Student: How does a binder grip a surface where a helix runs beside a strand, and charged side chains lie among greasy ones? That is the problem posed by this antibiotic biosynthesis monooxygenase from Bacteroidota.

The target sequence is: MKKLTIVAKLKAQKGKESETRKALEALIPITLKEEGCLEYRLHVNTDNEGEFMFYENWTSHDLWQKHMNNTHLQDFVAKMDQFVDGDIDLSTWFEG

The starting nanobody, numbered sequentially along its chain, is: QVQLVESGGGLVQAGGSLRLSCAASGRVFSIMQTGWFRQAPGKERDIVAAISVEDGRTYYADSVKGRFTISRDNAKNTVYLQMNSLKPEDTAVYYCNAIYIDKDGQRLKRSWGQGTQVTVSS

Predicted structure:
């Protein structure tokens, strides 16, 4: 199985940067316990503290898709319109 | 893109009931959630209820718990909102919503319907 790298990018709504960061940080300890999660790290854009990026590594694409359907992720997406601006960009990568 | 069409709105007396429907169509990689939001005049659009497509798990705003029930017919790709014990403060435009991963797998996106008016008279 090839290790899968995910880059997920999103922006907070104006004035919601702290709330967004807290919601994203709350995902970290739960996600790190999921089967197949090798790495799950939150980053903040150097020029825009309201722009966030998750750098993720998973043992397989299937286990990453299971993560996307887990309860804590579903709870986040149900509420994200309250503090996230627009869409979340997802990109998938293999190590070169 | 996911396209959403709502129906079932109308005028009802306080204490009455309505059932909203929303049919989803379009090509996607996966739909993760469908749900309902509402917007009263001069107010922000707020979540009412959501349902996870994979496992049927539900979310409700506190203001509607016990009165509203969200459900989904996977065969028809349709989500419903049963609204009971309606109050004048439930008056709003109700919007169907879907959260999905697009056909190319590159965006977690949100689509909205055009809305259906619910008016609850006292």
């Amino acid at each position: 199985m090839k290790k899968l790298t995910i880059v997920a990018k999103l922006k907070a709504q104006k004035g919601k940067e702290s709330e967004t960061r807290k919601a994203l940080e709350a995902l970290i300890p739960i996600t790190l316990k999921e089967e197949g999660c090798l790495e799950y790290r939150l980053h903040v854009n150097t020029d825009n503290e309201g722009e966030f990026m998750f750098y993720e590594n998973w043992t397989s694409h299937d286990l990453w898709q299971k993560h996307m359907n887990n309860t804590h992720l579903q709870d986040f997406v149900a509420k994200m319109d309250q503090f996230v601006d627009g869409d979340i960009d997802l990109s998938t990568w293999f190590e070169g | 893109q996911v396209q959403l069409v709502e129906s079932g709105g109308g005028l009802v007396q306080a204490g009455g009931s309505l059932r909203l429907s929303c049919a989803a169509s379009g090509r996607v990689f996966s739909i993760m959630q469908t749900g309902w939001f509402r917007q009263a005049p001069g107010k922000e659009r707020d979540i009412v209820a959501a349902i996870s497509v994979e496992d049927g798990r539900t979310y409700y705003a506190d203001s509607v718990k016990g009165r509203f029930t969200i459900s989904r017919d996977n065969a028809k790709n349709t989500v419903y909102l049963q609204m009971n014990s309606l109050k004048p403060e439930d008056t709003a435009v109700y919007y169907c919503n879907a959260i999905y991963i697009d056909k190319d797998g590159q965006r977690l996106k949100r689509s909205w319907g055009q809305g259906t008016q619910v008016t609850v008279s006292s």

Tutor: Every structure and binding effect we discuss, however plausible, is computed rather than measured. Mutations are always in the binder, and each variant is compared with the parent sequence, the best design so far.

Student: The starting design has no reliable pose, so R57 in CDR2 and L108 in CDR3 have no assignable partners. What does R57K+L108F do to the interaction?

Tutor: It is predicted to loosen it. The pose remains uncertain, so no contacts explain why.

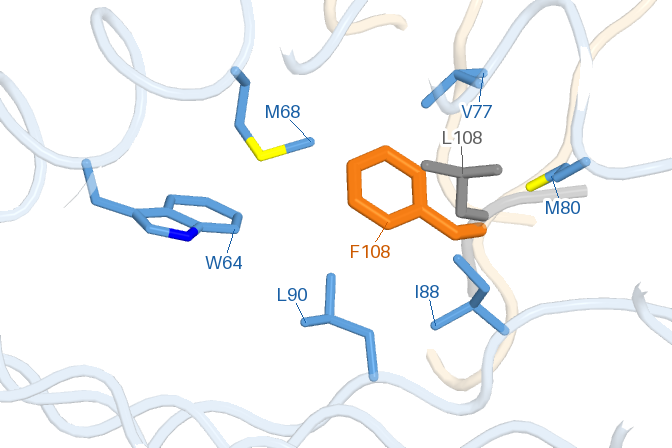
L108F near target M80, I88 and L90, with the old side chain gray, the new one orange and target residues blue. Only one of the repeated predictions is pictured each time, with dashes for its possible hydrogen bonds; the text follows the consensus of the predictions, so the two can differ.

Student: S52 in CDR2 and R107 in CDR3 also lack known partners. Does S52A+R107K make a better binder?

Tutor: Yes, by prediction, and it becomes the parent sequence. A pose emerges, with A52 grazing target Q74 and K107 resting against target D87. Lysine plausibly suits that acidic strand, but arginine is positive too, and neither mutation can take sole credit.

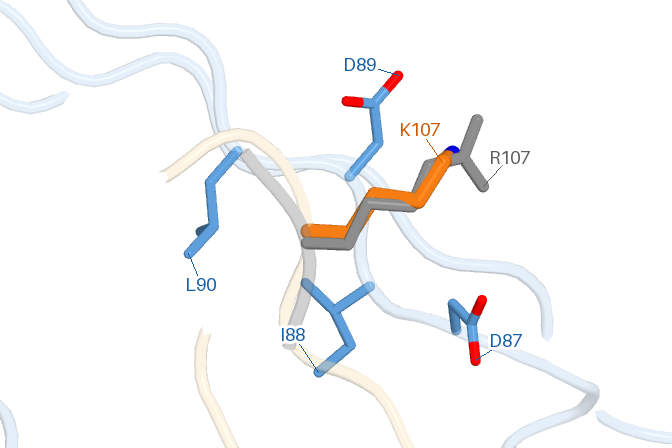
R107K with target D87, I88, D89 and L90.

Student: Y59 in CDR2 has no lasting contact. R110 in CDR3 lies against target M80 and D81, forms a salt bridge with D81 and hydrogen-bonds to the G86 backbone. Is binding impaired by Y59W+R110Y?

Tutor: Yes, in the model. W59 meets target N69 and Y110 meets V77 and M80, but position 110 loses its polar bonds, and binder R57 loses its bonds to target T71 and D75. The larger rings may shift the fit, though either could be responsible.

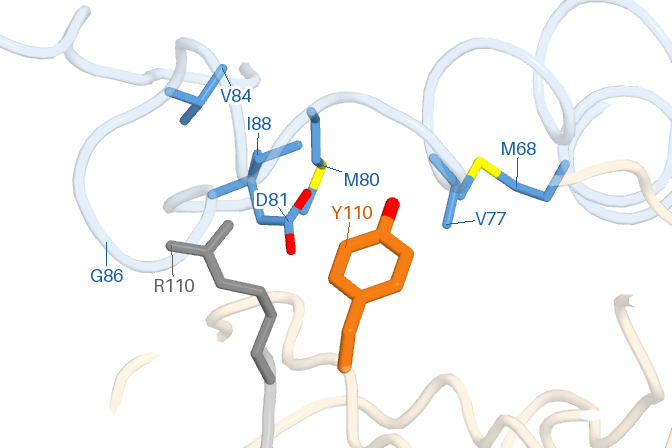
R110Y with target V77, M80, D81 and G86.

Student: I101 in CDR3 sits against target L90. What does I101F do?

Tutor: It greatly tightens the predicted interaction and is carried forward. F101 still touches L90, and its broader ring probably covers that hydrophobic spot better. The interface also rearranges: framework E44 gains a salt bridge to target K16, and I47 gains packing and a backbone hydrogen bond with target Q82. Meanwhile, binder E54 loses a hydrogen bond to N69, and R57 loses its T71 backbone bond and D75 salt bridge. The benefit may therefore involve how the whole nanobody sits.

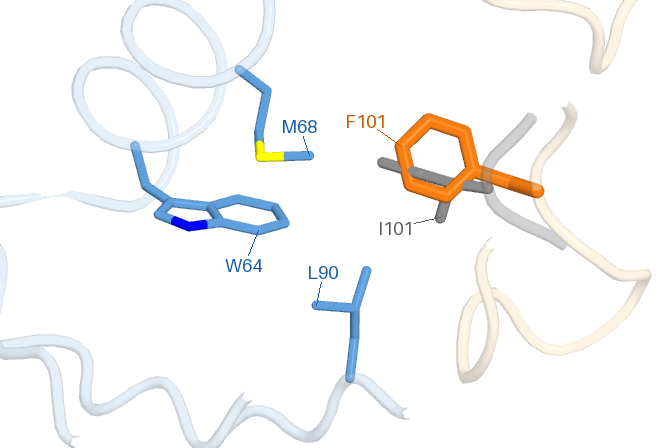
I101F with target W64, M68 and L90.

Student: R110 still holds target M80, D81 and G86. Does R110T make a better binder?

Tutor: No, a worse one is predicted. T110 only brushes target M80 and D87. In this parent sequence, the short threonine apparently finds nothing to replace arginine's bonds.

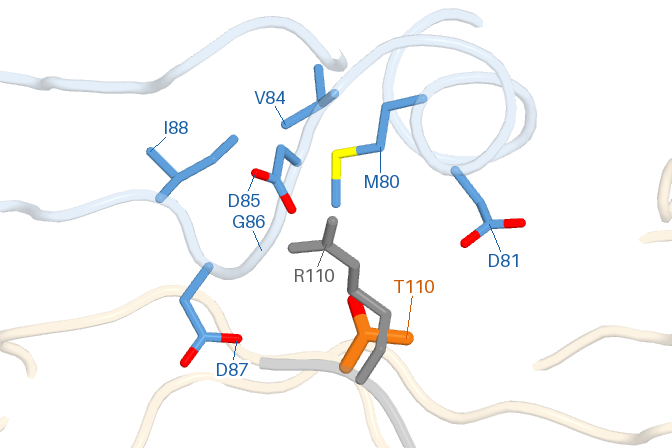
R110T with target M80, D81, G86 and D87.

Student: In CDR2, D55 just grazes target N69, while R57 lies against T71 and hydrogen-bonds to it. Is binding impaired by D55N+R57H?

Tutor: Not at all; predicted binding is enhanced, and both mutations join the parent sequence. N55 hydrogen-bonds to the target's N69 backbone, while H57 stays against T71 and hydrogen-bonds to D75. Asparagine can donate a hydrogen bond where aspartate cannot, and compact histidine may fit the helix better, but their contributions are not separated.

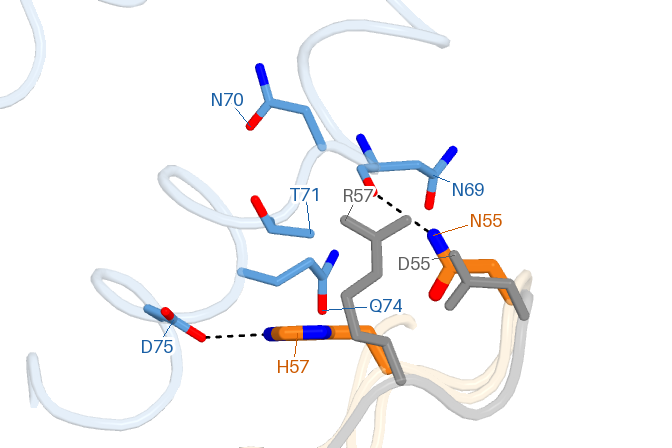
D55N+R57H with target N69, T71, Q74 and D75.

Student: Q106 in CDR3 pairs backbone to backbone with target L90, and R110 retains its partners. What does Q106S+R110T do?

Tutor: Nothing notable; the modelled interaction holds. S106 keeps the backbone bond, and T110 now touches and hydrogen-bonds to target D81. Binder N97 also bonds to D81, and F101 reaches target M68. These contacts may offset the missing salt bridge.

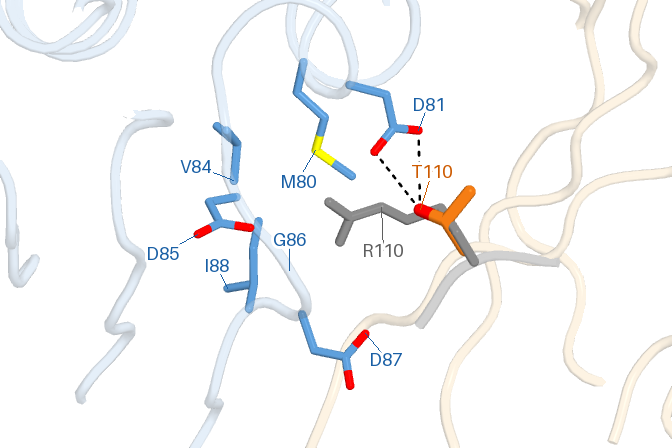
R110T with target M80, D81 and G86.

Student: Does R110T alone, giving up arginine's hold on target M80, D81 and G86, improve this parent sequence?

Tutor: No, it is predicted to be no different. T110 again touches and hydrogen-bonds to D81. The same mutation was harmful before D55N+R57H, so the revised CDR2 may support a pose in which threonine reaches D81.

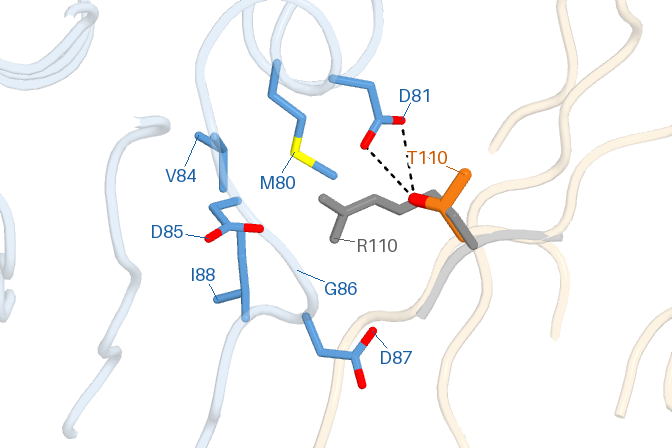
R110T beside target M80, D81 and D87.

Student: M32 in CDR1 nestles against target M68 and V77. Is binding impaired by M32V+R110T, which also removes that arginine?

Tutor: No, computed binding is preserved. T110 bonds to D81, but V32 has no persistent contact, and binder Q33 loses a hydrogen bond to target Q74. Binder N55 and H57 engage Q74 instead, and F37 meets target Q82, perhaps compensating.

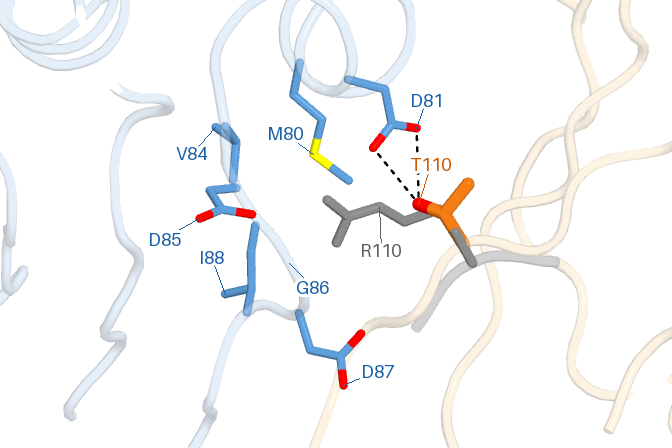
R110T with target M80, D81 and V84.

Student: E54 in CDR2 leans on target N69. What does E54V do?

Tutor: The predicted interaction barely changes. V54 leans on N69 too, and binder F101 gains contact with target M68. This contact seems not to need a negative charge.

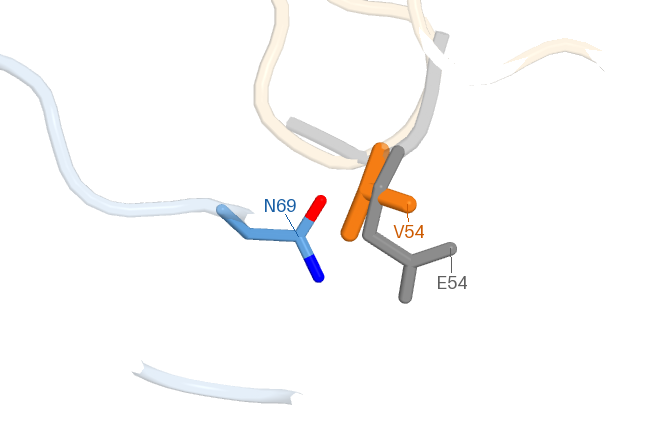
E54V beside target N69.

Student: Does E54V+Q106S, changing both that N69 contact and the backbone partner of target L90, make a better binder?

Tutor: No, the prediction is much the same. Both contacts survive, which suggests that neither depends on the original side chain.

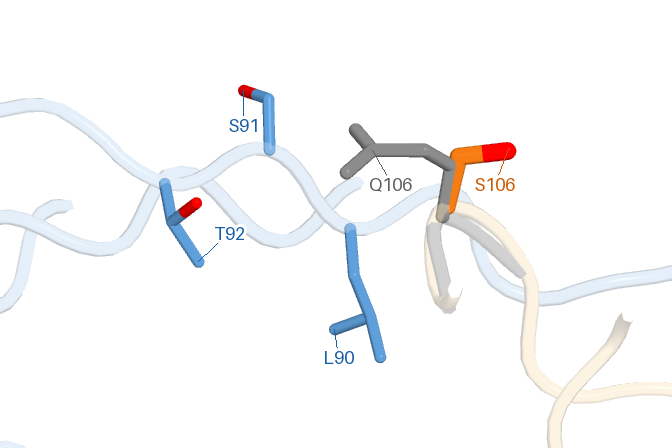
Q106S with target L90, S91 and T92.

Student: K109 in CDR3 forms a salt bridge with target D87. Is binding impaired by K109Y?

Tutor: Yes, it is predicted to weaken. Y109 lies against D87 but cannot pair with its charge. Binder R110 gains a bond to the target's V84 backbone and packing against G86, apparently not enough. An aromatic ring is probably a poor neighbor for this carboxylate.

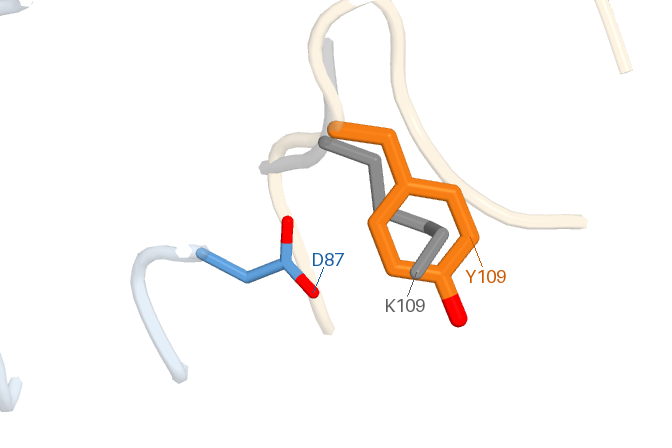
K109Y beside target D87.

Student: G105 in CDR3 skims target L90, and R110 bridges to D81. What does G105T+R110T do?

Tutor: Nothing notable in the model. T105 makes no steady contact, T110 and binder N97 hydrogen-bond to D81, and binder Q106 touches target S91. K109's salt bridge to D87 disappears without a net penalty, so losing that bridge may not fully explain the K109Y result.

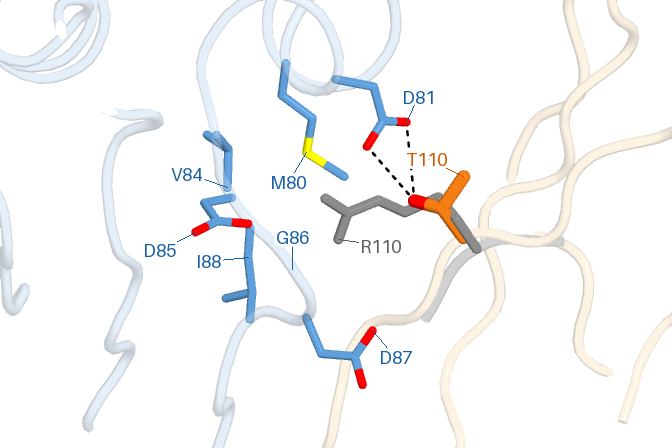
R110T with target D81, G86 and D87.

Student: K107 rests on target D87 and forms a salt bridge with D89. Does the reversion K107R make a better binder?

Tutor: No, predicted binding is about equal. Arginine keeps both contacts, so either positive side chain seems to serve. This hints that S52A mattered in the earlier pair, although the parent sequence has changed since.

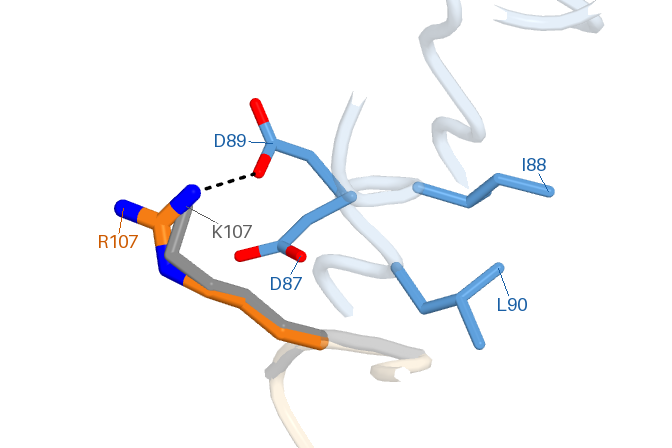
K107R with target D87 and D89.

Student: Is binding impaired by M32I+R110T, replacing the methionine on target M68 and V77 and the arginine on M80, D81 and G86?

Tutor: No, it is expected to hold. T110 bonds to D81, I32 has no stable partner, and binder Q33 loses contacts with target Q74 and A78. As with valine, binder N55 and H57 pick up Q74 and F37 reaches Q82, possibly balancing the losses.

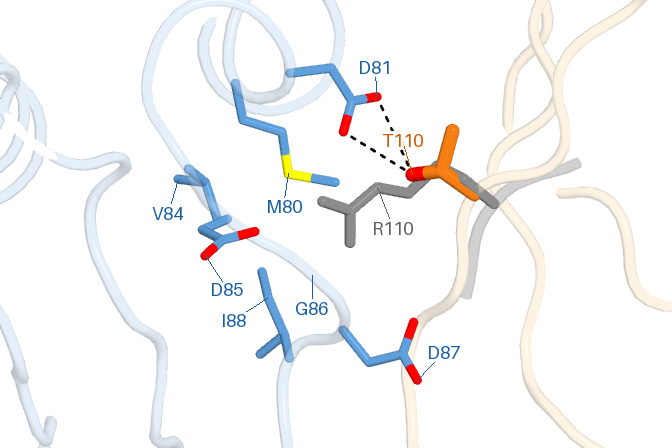
R110T near target M80, D81 and I88.

Student: What does M32I+Q106S do, given M32's contacts with target M68 and V77 and Q106's backbone bond to L90?

Tutor: The computed interaction stays about level. I32 only grazes target M68 and Q74, while S106 keeps the backbone bond. Binder F101 reaches target W64 and M68, and framework R45 forms a salt bridge with D81, which may make up for the lost methionine packing.

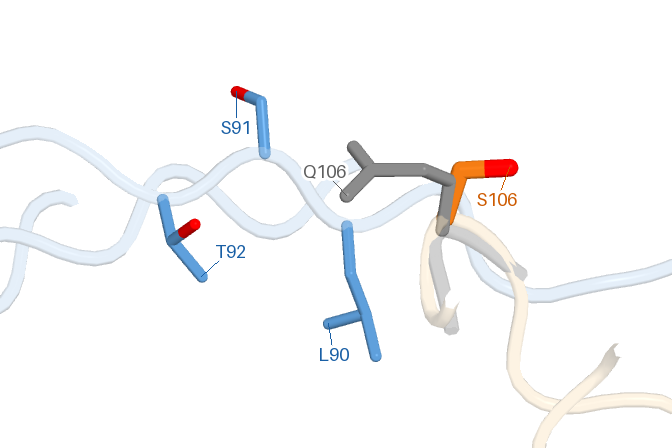
Q106S beside target L90 and S91.

Student: And does Q106S alone, at that backbone bond to target L90, make a better binder?

Tutor: No, it is predicted to be no different. The bond persists, presumably because serine offers the same main-chain atoms.

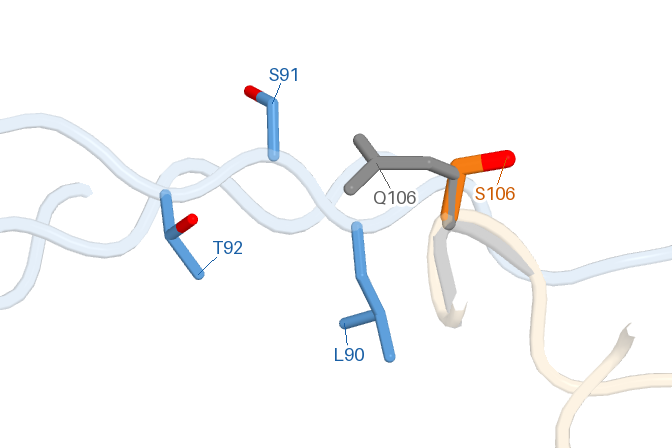
Q106S alongside target L90, S91 and T92.

Student: Which design is best overall?

Tutor: The one carrying S52A+D55N+R57H+I101F+R107K. It is predicted to bind far better than the start, with a confidently modelled interface.

Its sequence is: QVQLVESGGGLVQAGGSLRLSCAASGRVFSIMQTGWFRQAPGKERDIVAAIAVENGHTYYADSVKGRFTISRDNAKNTVYLQMNSLKPEDTAVYYCNAIYFDKDGQKLKRSWGQGTQVTVSS

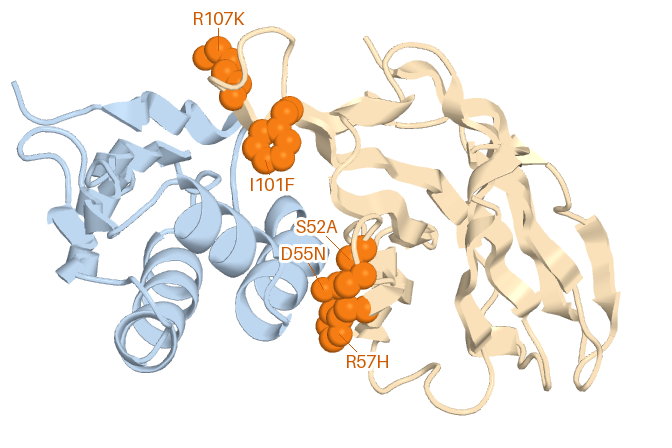
The final complex, with the target pale blue, the binder pale orange and side chains that differ from the start as orange spheres.

Student: So what does this target want from a binder?

Tutor: The predictions favor a CDR3 that runs along the target strand, with binder 106 and 108 pairing through their backbones to target L90 and I88. They favor phenylalanine at 101 against L90, the clearest single gain, and positive side chains at 107 and 109 facing target D89 and D87. At 110, arginine suits target D81, while threonine serves only with the revised CDR2.

Along the helix, they favor small A52 by target Q74, with hydrogen-bond donors N55 and H57 facing N69 and D75. Binder Q33, I47, Y59 and I99 cover the target stretch from V77 to Q82, though their individual importance is untested. Positions 32, 54, 105 and 106 tolerate the substitutions tried, without gain. The predictions argue against tyrosine at 109, against combining tryptophan at 59 with tyrosine at 110, and against shortening R110 before CDR2 carries N55 and H57.